Nanobody variants against FAM136A

Target, FAM136A from Flustrina: MDQVHVKVQEAVDKHMDELDKACIRKMQVKMFKCSAVCCENHDLSMHQVQECVNRCNAPVMKADQHLQSEMQSFQNRLQRCALDCRDNSQDKLGANPSEKERQQASLALDKCALKCVDTHLAMLPNVFKRIKESINNSV

Starting nanobody, numbered sequentially along the chain: QVQLQESGGGLVQAGGSLRLSCAASGSYLALYPVGWYRQAPGKQREFVAISGGGGIDYAGSVKGRFTISRDNAKNTVYLQMNSLEPEDTAVYYCNVQFLFDEYWGQGTQVTVSA

The predicted pose of the binder on its target:
């Protein structure tokens, strides 16, 4: 299972880096510049400065919330696929499985989970394209 | 390889507050359910809070006092602990679940004095 985790992590990291360079970093630069102007305004009270900064942060916060929502949806679909693998593996076992039968079920589960990962990782480009489009449409 | 590091523990008087942090390397935490657990001396590890999958959930004993949150840019999950009681004294652990595997940090000590 460590090999599977590394594979998922590397694929996500690649797409995250691309999204950052394409969209998120530019939004962060705008956010920081906007926030600096808030802090330079000596006519504002302490609370008004914070409200000003909060408004500057809103686009980045919305993008992060959407990204997290899409990543949670991706993880949920992957998890459902893996749970089906576990159910199928357990359906093949009797009430008192031998150690050999348990090892065979474990190997079958791992193989099934790897197929789940490969299938869902193939969808990542579309997931991130959708995220990028959503961010660009709301700017 | 996933590595988790808890921080933010310490000594606090009853009624006080602490914020714990769980930072990760080798894993992007936004993908995974992340949980907080605690273990008092001589007791079994018990659930505190979880963020991910189907939302956020808390153990009954901490609901309303503790809040779990995330900062994805820092790859960090937080546990804000308010209105602390001596019964909250424990080592606090963060936990990440990936499919059927679990990853744990080394823990951070929280001590609440009367």
């Amino acid at each position: 299972m460590d090999q599977v985790h590394v594979k998922v992590q590397e694929a996500v990291d690649k797409h995250m880096d691309e999204l950052d360079k394409a969209c998120i970093r530019k939004m962060q630069v705008k956010m920081f510049k906007c926030s600096a102007v808030c802090c330079e305004n000596h006519d504002l009270s302490m609370h008004q400065v914070q409200e000003c900064v909060n408004r500057c942060n809103a686009p980045v916060m919305k993008a992060d919330q959407h990204l997290q929502s899409e990543m949670q949806s991706f993880q949920n679909r992957l998890q459902r696929c893996a749970l089906d693998c576990r159910d199928n593996s357990q359906d093949k076992l009797g009430a008192n499985p031998s150690e050999k039968e348990r090892q065979q079920a474990s190997l079958a589960l791992d193989k099934c989970a790897l197929k789940c990962v490969d299938t869902h990782l193939a969808m990542l480009p579309n997931v991130f394209k959708r995220i990028k489009e959503s961010i660009n449409n709301s700017v | 390889q996933v590595q988790l590091q808890e921080s933010g523990g310490g000594l606090v008087q009853a009624g006080g507050s602490l914020r714990l942090s769980c930072a990760a390397s080798g894993s992007y935490l936004a993908l995974y359910p992340v949980g907080w657990y605690r273990q008092a001396p001589g007791k079994q590890r018990e659930f505190v809070a979880i963020s991910g999958g189907g939302g956020i959930d808390y153990a009954g004993s901490v609901k309303g006092r503790f809040t779990i949150s995330r900062d994805n840019a820092k790859n960090t999950v937080y546990l804000q602990m308010n209105s602390l009681e001596p019964e909250d004294t424990a080592v606090y652990y963060c936990n990440v679940q990936f499919l059927f595997d679990e990853y744990w940090g080394q823990g951070t000590q929280v001590t609440v004095s009367a």

Every structure and outcome here comes from computed predictions of the interface, and none from measurement.

Variant 1. Q: What do p.Ala30Ser, p.Leu31Asn and p.Gly53Asp together do to the strength of the complex? A: They are predicted to weaken it greatly. In the starting nanobody, the backbones of Ala30 (CDR1) and Gly53 (CDR2) hydrogen-bond to target Gln72, while Leu31 rests against target Val12 and Met71. The variant has no reliable pose. A polar asparagine plausibly suits that hydrophobic patch poorly, but any of the mutations could be responsible.

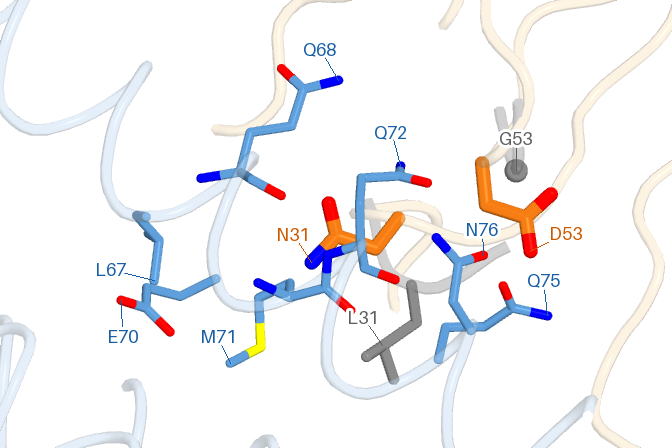
Mutations p.Leu31Asn and p.Gly53Asp, laid onto the earlier design's pose near target Met71 and Gln72, with old side chains gray, new ones orange and target residues blue. In every panel, a dashed line is a polar contact in that particular model; the text goes by what most predictions agree on, which may be fewer bonds.

Variant 2. Q: Is combining p.Gly26His, p.Ala30Pro and p.Phe98Leu favourable for binding? A: No, it is predicted to be unfavourable. In the parent sequence (the best design so far), Gly26 of CDR1 grazes target His5 and Gln9, Ala30 bonds to target Gln72, and Phe98 of CDR3 covers target Val4, His5 and Val8. The variant cannot be placed with confidence. Proline restricts the backbone and leucine offers less surface than phenylalanine, but their effects are not separated.

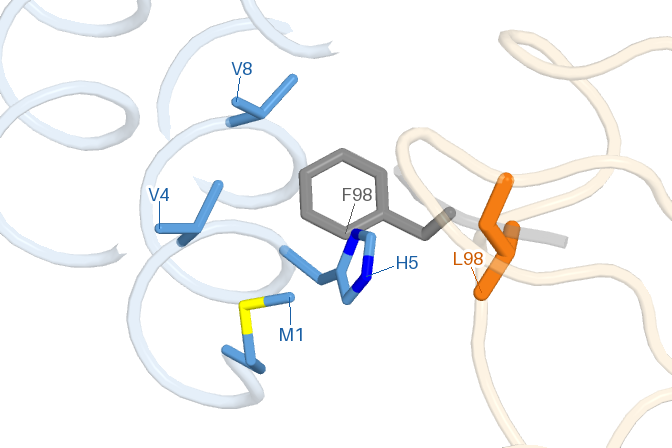
Mutation p.Phe98Leu beside target Met1, Val4, His5 and Val8.

Variant 3. Q: Is the p.Ala30Gly variant a poorer binder than the parent sequence? A: No, it is predicted to be a better one, and it becomes the parent. Gly30 keeps the backbone hydrogen bond to target Gln72. Binder Tyr103 gains a hydrogen bond to target His5, while binder Tyr28 loses its backbone bond to target Gln9. Removing the methyl group may let CDR1 settle more comfortably against the helices.

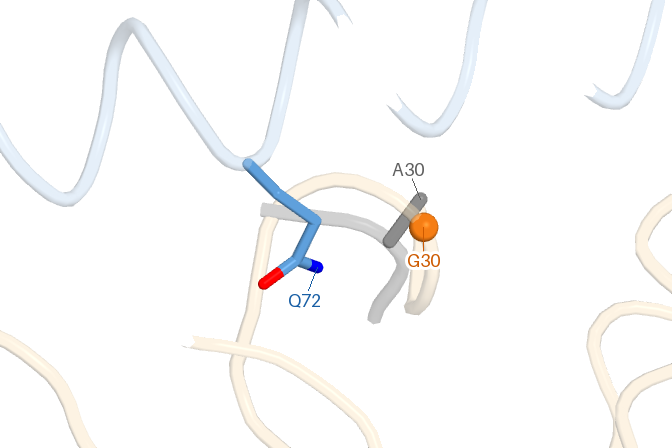
Mutation p.Ala30Gly beside target Gln72.

Variant 4. Q: Do p.Gly30Ser, p.Pro33Lys and p.Val34Met together strengthen, weaken or preserve binding? A: They weaken it sharply, by the computed estimate. In the parent's CDR1, Gly30 bonds to target Gln72, Pro33 brushes target Gln75, and Val34 makes no consistent target contact. No dependable pose emerges for the variant. Trading rigid proline for a long, charged lysine could disturb the loop, though the other mutations may contribute.

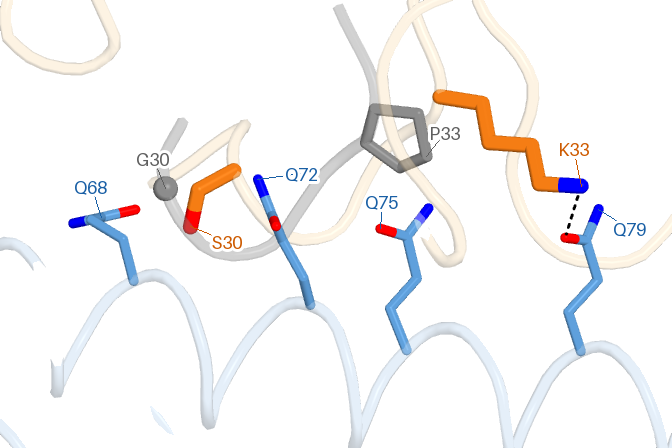
Mutations p.Gly30Ser and p.Pro33Lys near target Gln68, Gln72, Gln75 and Gln79.

Variant 5. Q: What does p.Phe98Gly do to the strength of the complex? A: It is predicted to weaken it severely. The parent's Phe98 lies against target Val4, His5, Val8 and Leu78, and with glycine the model finds no convincing arrangement. Losing the ring probably leaves this mostly hydrophobic patch uncovered and makes CDR3 more flexible.

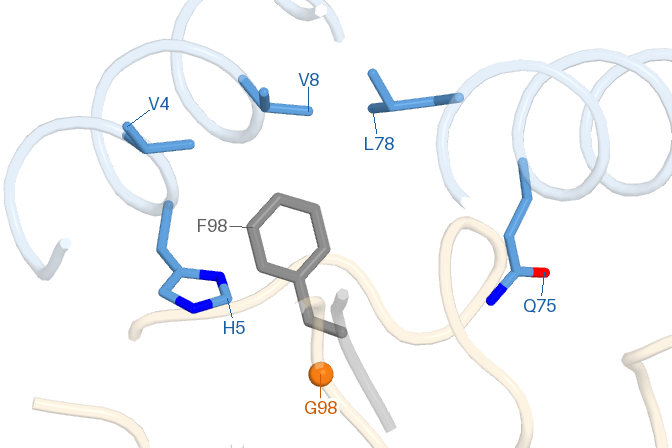
Mutation p.Phe98Gly with target Val4, His5, Val8 and Leu78.

Variant 6. Q: Is p.Gly30Ser alone a favourable change for binding? A: No, the prediction is unfavourable. Ser30 loses glycine's backbone bond to target Gln72 and only skims target Gln68, Met71 and Gln72. The shifts of variant 3 also reverse: binder Tyr28 regains its bond to target Gln9, and binder Tyr103 leaves target His5. Since glycine outperforms both alanine and serine, this spot seems to suit a residue without a side chain.

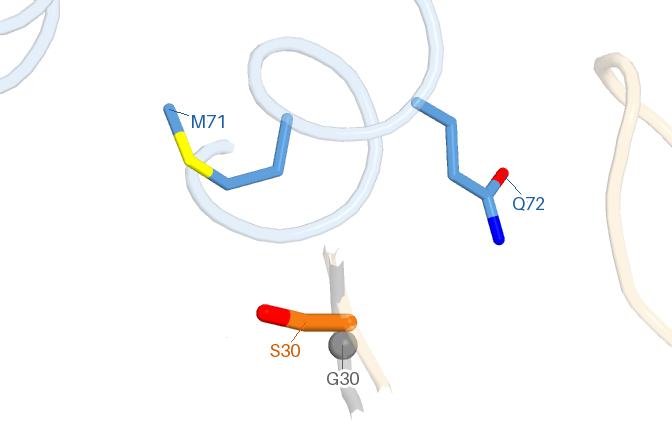
Mutation p.Gly30Ser beside target Met71 and Gln72.

Variant 7. Q: Is the p.Ser27His variant a poorer binder than the parent sequence? A: Yes, it is predicted to be far poorer. The parent's Ser27, in CDR1, sits against target Gln9 and hydrogen-bonds to it. With histidine, the placement of the nanobody is uncertain. Histidine can also form hydrogen bonds, but its ring may be too bulky for a space that fits a small hydroxyl.

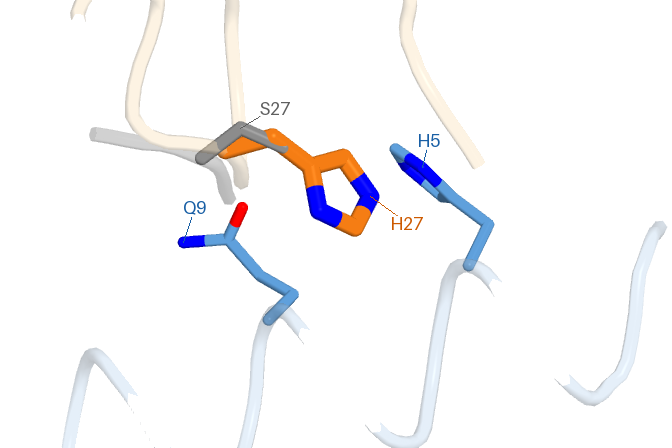
Mutation p.Ser27His beside target His5 and Gln9.

Variant 8. Q: Does p.Phe100Ile strengthen, weaken or preserve binding? A: It weakens it, by this prediction. The parent's Phe100, in CDR3, nestles against target Ala82, Arg86 and Leu109, whereas the variant yields no trustworthy pose. Isoleucine is also hydrophobic, but its shorter, branched shape may fail to span these residues as a flat ring does.

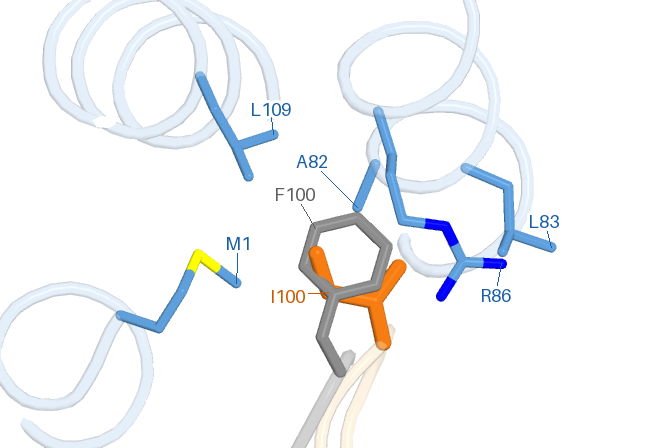
Mutation p.Phe100Ile with target Ala82, Arg86 and Leu109.

Variant 9. Q: What does p.Tyr32Pro do to the strength of the complex? A: It weakens it greatly in the model. The parent's Tyr32, in CDR1, leans on target His5 and hydrogen-bonds to both it and Gln9. The proline variant has no well-defined pose. It loses ring and hydroxyl while constraining the backbone, so several causes are possible.

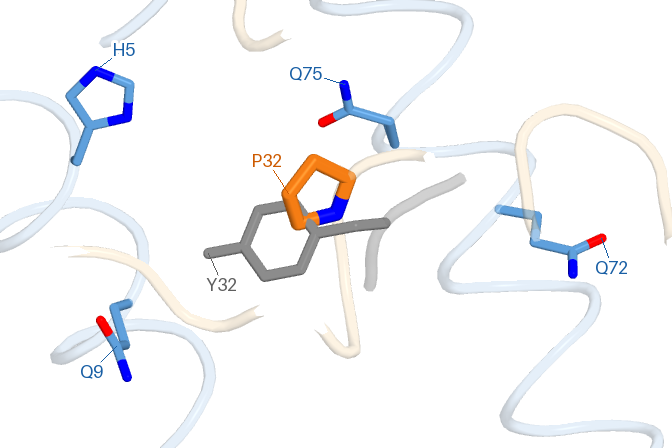
Mutation p.Tyr32Pro with target His5, Gln9, Gln72 and Gln75.

Variant 10. Q: Is p.Tyr32Phe a favourable change for binding? A: No, it is predicted to be strongly unfavourable. Phenylalanine keeps the ring and removes only the hydroxyl, yet the model again cannot settle on a pose. This suggests that the hydrogen bonding of Tyr32 to target His5 and Gln9 matters, and its loss could explain the proline result too.

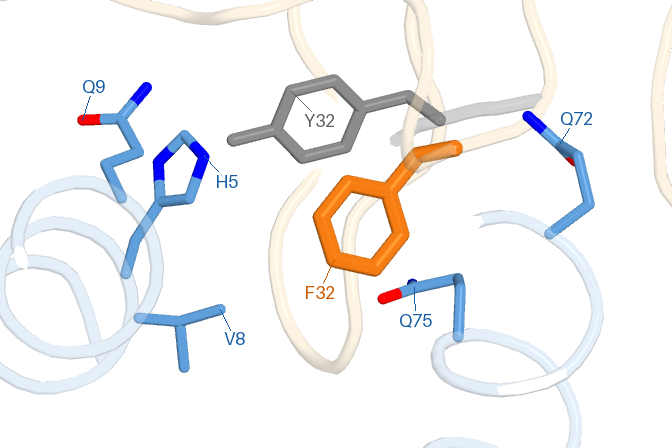
Mutation p.Tyr32Phe, laid onto the earlier design's pose near target His5, Val8 and Gln9.

Variant 11. Q: Is the variant with p.Gly26Lys, p.Tyr28Phe and p.Phe100Tyr a poorer binder than the parent sequence? A: Yes, far poorer, as predicted. In the parent, Gly26 lies at the edge of target Gln9 and Asp13, Tyr28 contacts target Met16 and Met71, and Phe100 meets target Ala82, Arg86 and Leu109. The variant is not reliably placed. It adds a charge, removes one hydroxyl and introduces another, and the old contacts do not reveal which matters.

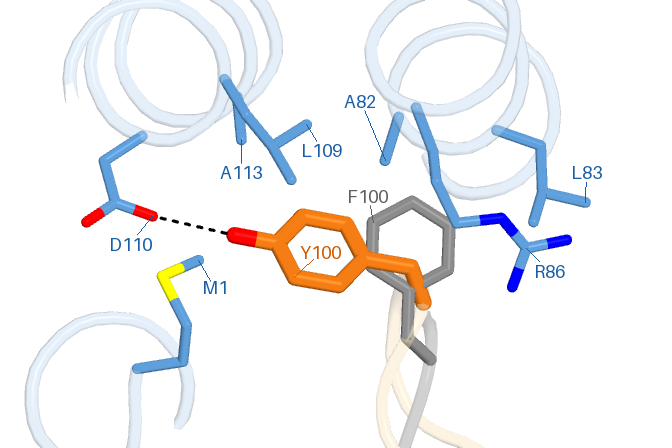
Mutation p.Phe100Tyr with target Ala82, Arg86, Leu109 and Asp110.

Variant 12. Q: Does p.Leu31Phe strengthen, weaken or preserve binding? A: It strengthens it, by the computed estimate, and is carried forward. The parent's Leu31 touches target Met71 and Phe74; Phe31 keeps these and reaches Val8, Val12 and Gln75. The larger ring appears to fill the hydrophobic groove between the helices more fully. In the binder's framework, Arg70 now meets target Gln68, while Val2 leaves target His5.

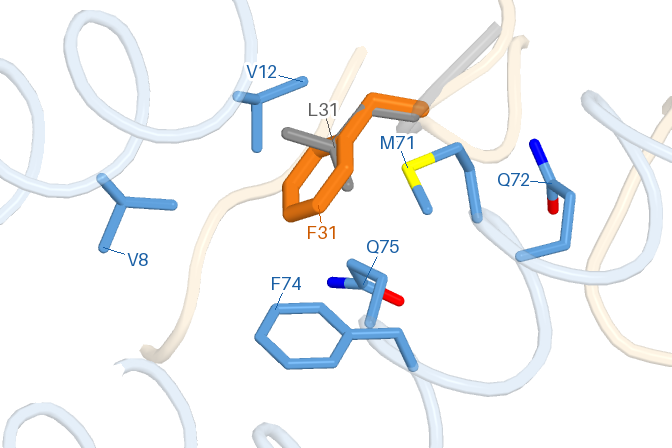
Mutation p.Leu31Phe among target Val8, Val12, Met71, Phe74 and Gln75.

Variant 13. Q: What do p.Gly30Ala, p.Phe31Leu and p.Asp101Glu together do to the strength of the complex? A: They are predicted to weaken it greatly, leaving no credible pose. The first two undo the gains at Gly30, bonded to target Gln72, and Phe31, seated in the groove, which probably explains much of the loss. In CDR3, the parent's Asp101 lies near the like charge of target Asp2. Glutamate keeps that charge, and its own effect is not isolated.

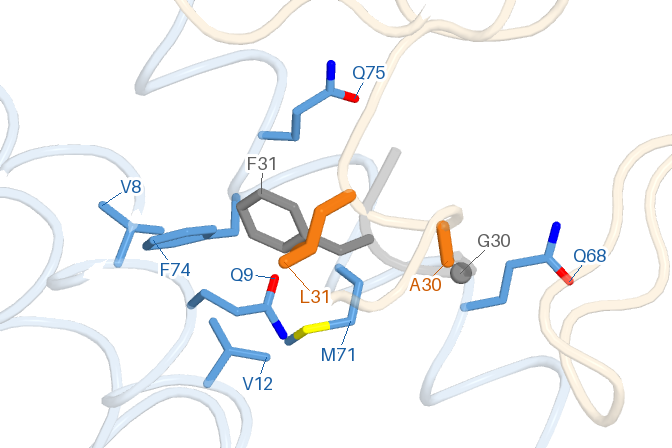
Mutations p.Phe31Leu and p.Gly30Ala near target Val8, Val12, Met71 and Phe74.

Variant 14. Q: Is p.Phe100Tyr alone a favourable change for binding? A: No, it is predicted to be very unfavourable. Phe100 fits against target Ala82, Arg86 and Leu109, but the tyrosine variant cannot be positioned with any certainty. In this parent, the added hydroxyl may lack room or a well-placed partner, although the contacts do not establish that.

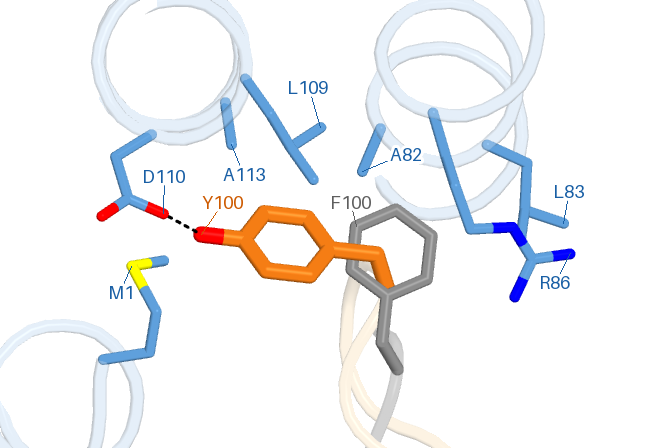
Mutation p.Phe100Tyr near target Arg86, Leu109, Asp110 and Ala113.

Variant 15. Q: Is the p.Gly26Leu variant a poorer binder than the parent sequence? A: No, it is predicted to bind better and becomes the parent. Gly26 grazes target Gln9 and Asp13, and Leu26 only brushes target His5 and Gln9, so direct contact hardly explains the gain. Elsewhere, binder Ser27 gains a hydrogen bond to target Asp13, binder Leu99 reaches target Ala82, and binder Phe100 reaches target Met1, while binder Tyr103 loses its bond to target His5. Leucine may act indirectly, by adjusting how the loops sit.

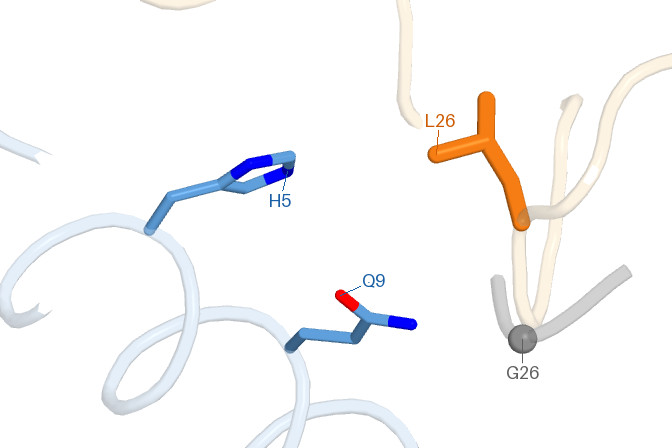
Mutation p.Gly26Leu beside target His5 and Gln9.

Variant 16. Q: Do p.Gly53Ala, p.Phe100Tyr and p.Asp101Glu together strengthen, weaken or preserve binding? A: They strengthen it, by this prediction, and all are kept. Ala53 retains the backbone bond to target Gln72 and adds close contact with target Gln72 and Asn76. Tyr100 keeps the ring's contacts with target Met1, Ala82, Arg86, Leu109 and Ala113, and adds a hydrogen bond to target Asp110. Glu101 touches target Met1, as Asp101 does. No mutation can be credited alone. Given variant 14, tyrosine's value seems to depend on its context, perhaps on Leu26 or the accompanying mutations.

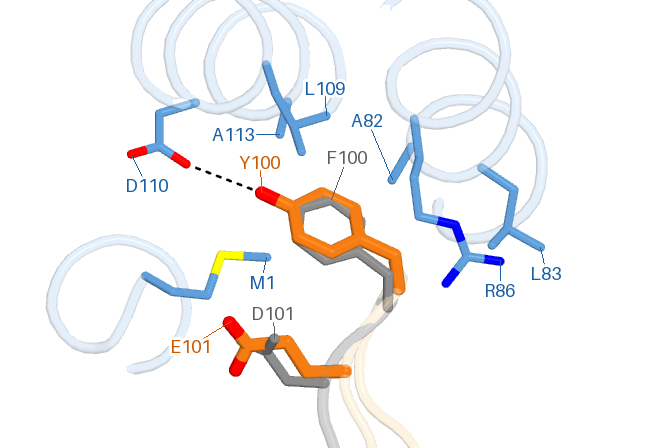
Mutations p.Phe100Tyr and p.Asp101Glu near target Met1, Arg86, Leu109 and Asp110.

Variant 16 is the best overall, with a confidently modelled interface and far better predicted binding than the starting nanobody. It carries p.Gly26Leu, p.Ala30Gly, p.Leu31Phe, p.Gly53Ala, p.Phe100Tyr and p.Asp101Glu.

Final nanobody: QVQLQESGGGLVQAGGSLRLSCAASLSYLGFYPVGWYRQAPGKQREFVAISGAGGIDYAGSVKGRFTISRDNAKNTVYLQMNSLEPEDTAVYYCNVQFLYEEYWGQGTQVTVSA

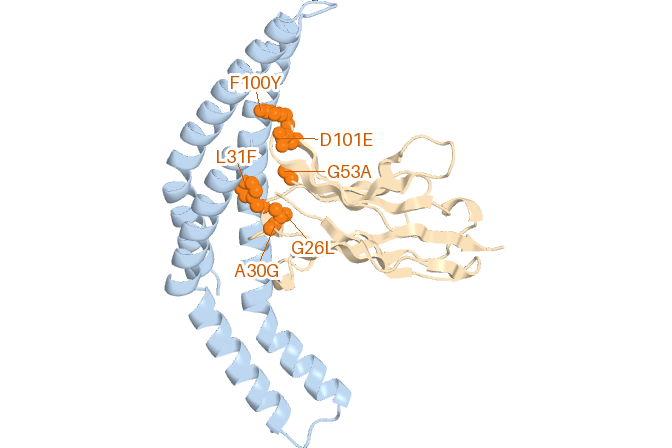
The whole final complex, with the target pale blue, the binder pale orange and side chains that differ from the start as orange spheres.

Against FAM136A, the predictions favour aromatic rings on the hydrophobic parts of the helices. Binder Phe31 fills the groove at target Val8, Val12, Met71 and Phe74, and binder Phe98 covers target Val4, His5 and Val8. A ring at binder position 100 spans target Ala82, Arg86 and Leu109: phenylalanine suits the earlier parents, while tyrosine is favoured only in the final combination. Binder Tyr28 and Leu99 extend the coverage to target Met16 and Leu78, respectively, though neither is tested alone.

Around these rings, the predictions favour well-placed hydrogen bonds: the hydroxyl of binder Tyr32 to target His5, a small Ser27 to target Gln9 or Asp13, and the backbones of binder Gly30 and a small residue at 53 to target Gln72. Leucine is preferred to glycine at binder position 26, apparently for indirect reasons. The changes to avoid in the binder, by these predictions, are adding a side chain at 30, putting bulky histidine at 27, removing the hydroxyl at 32, and giving up the rings at 31, 98 or 100.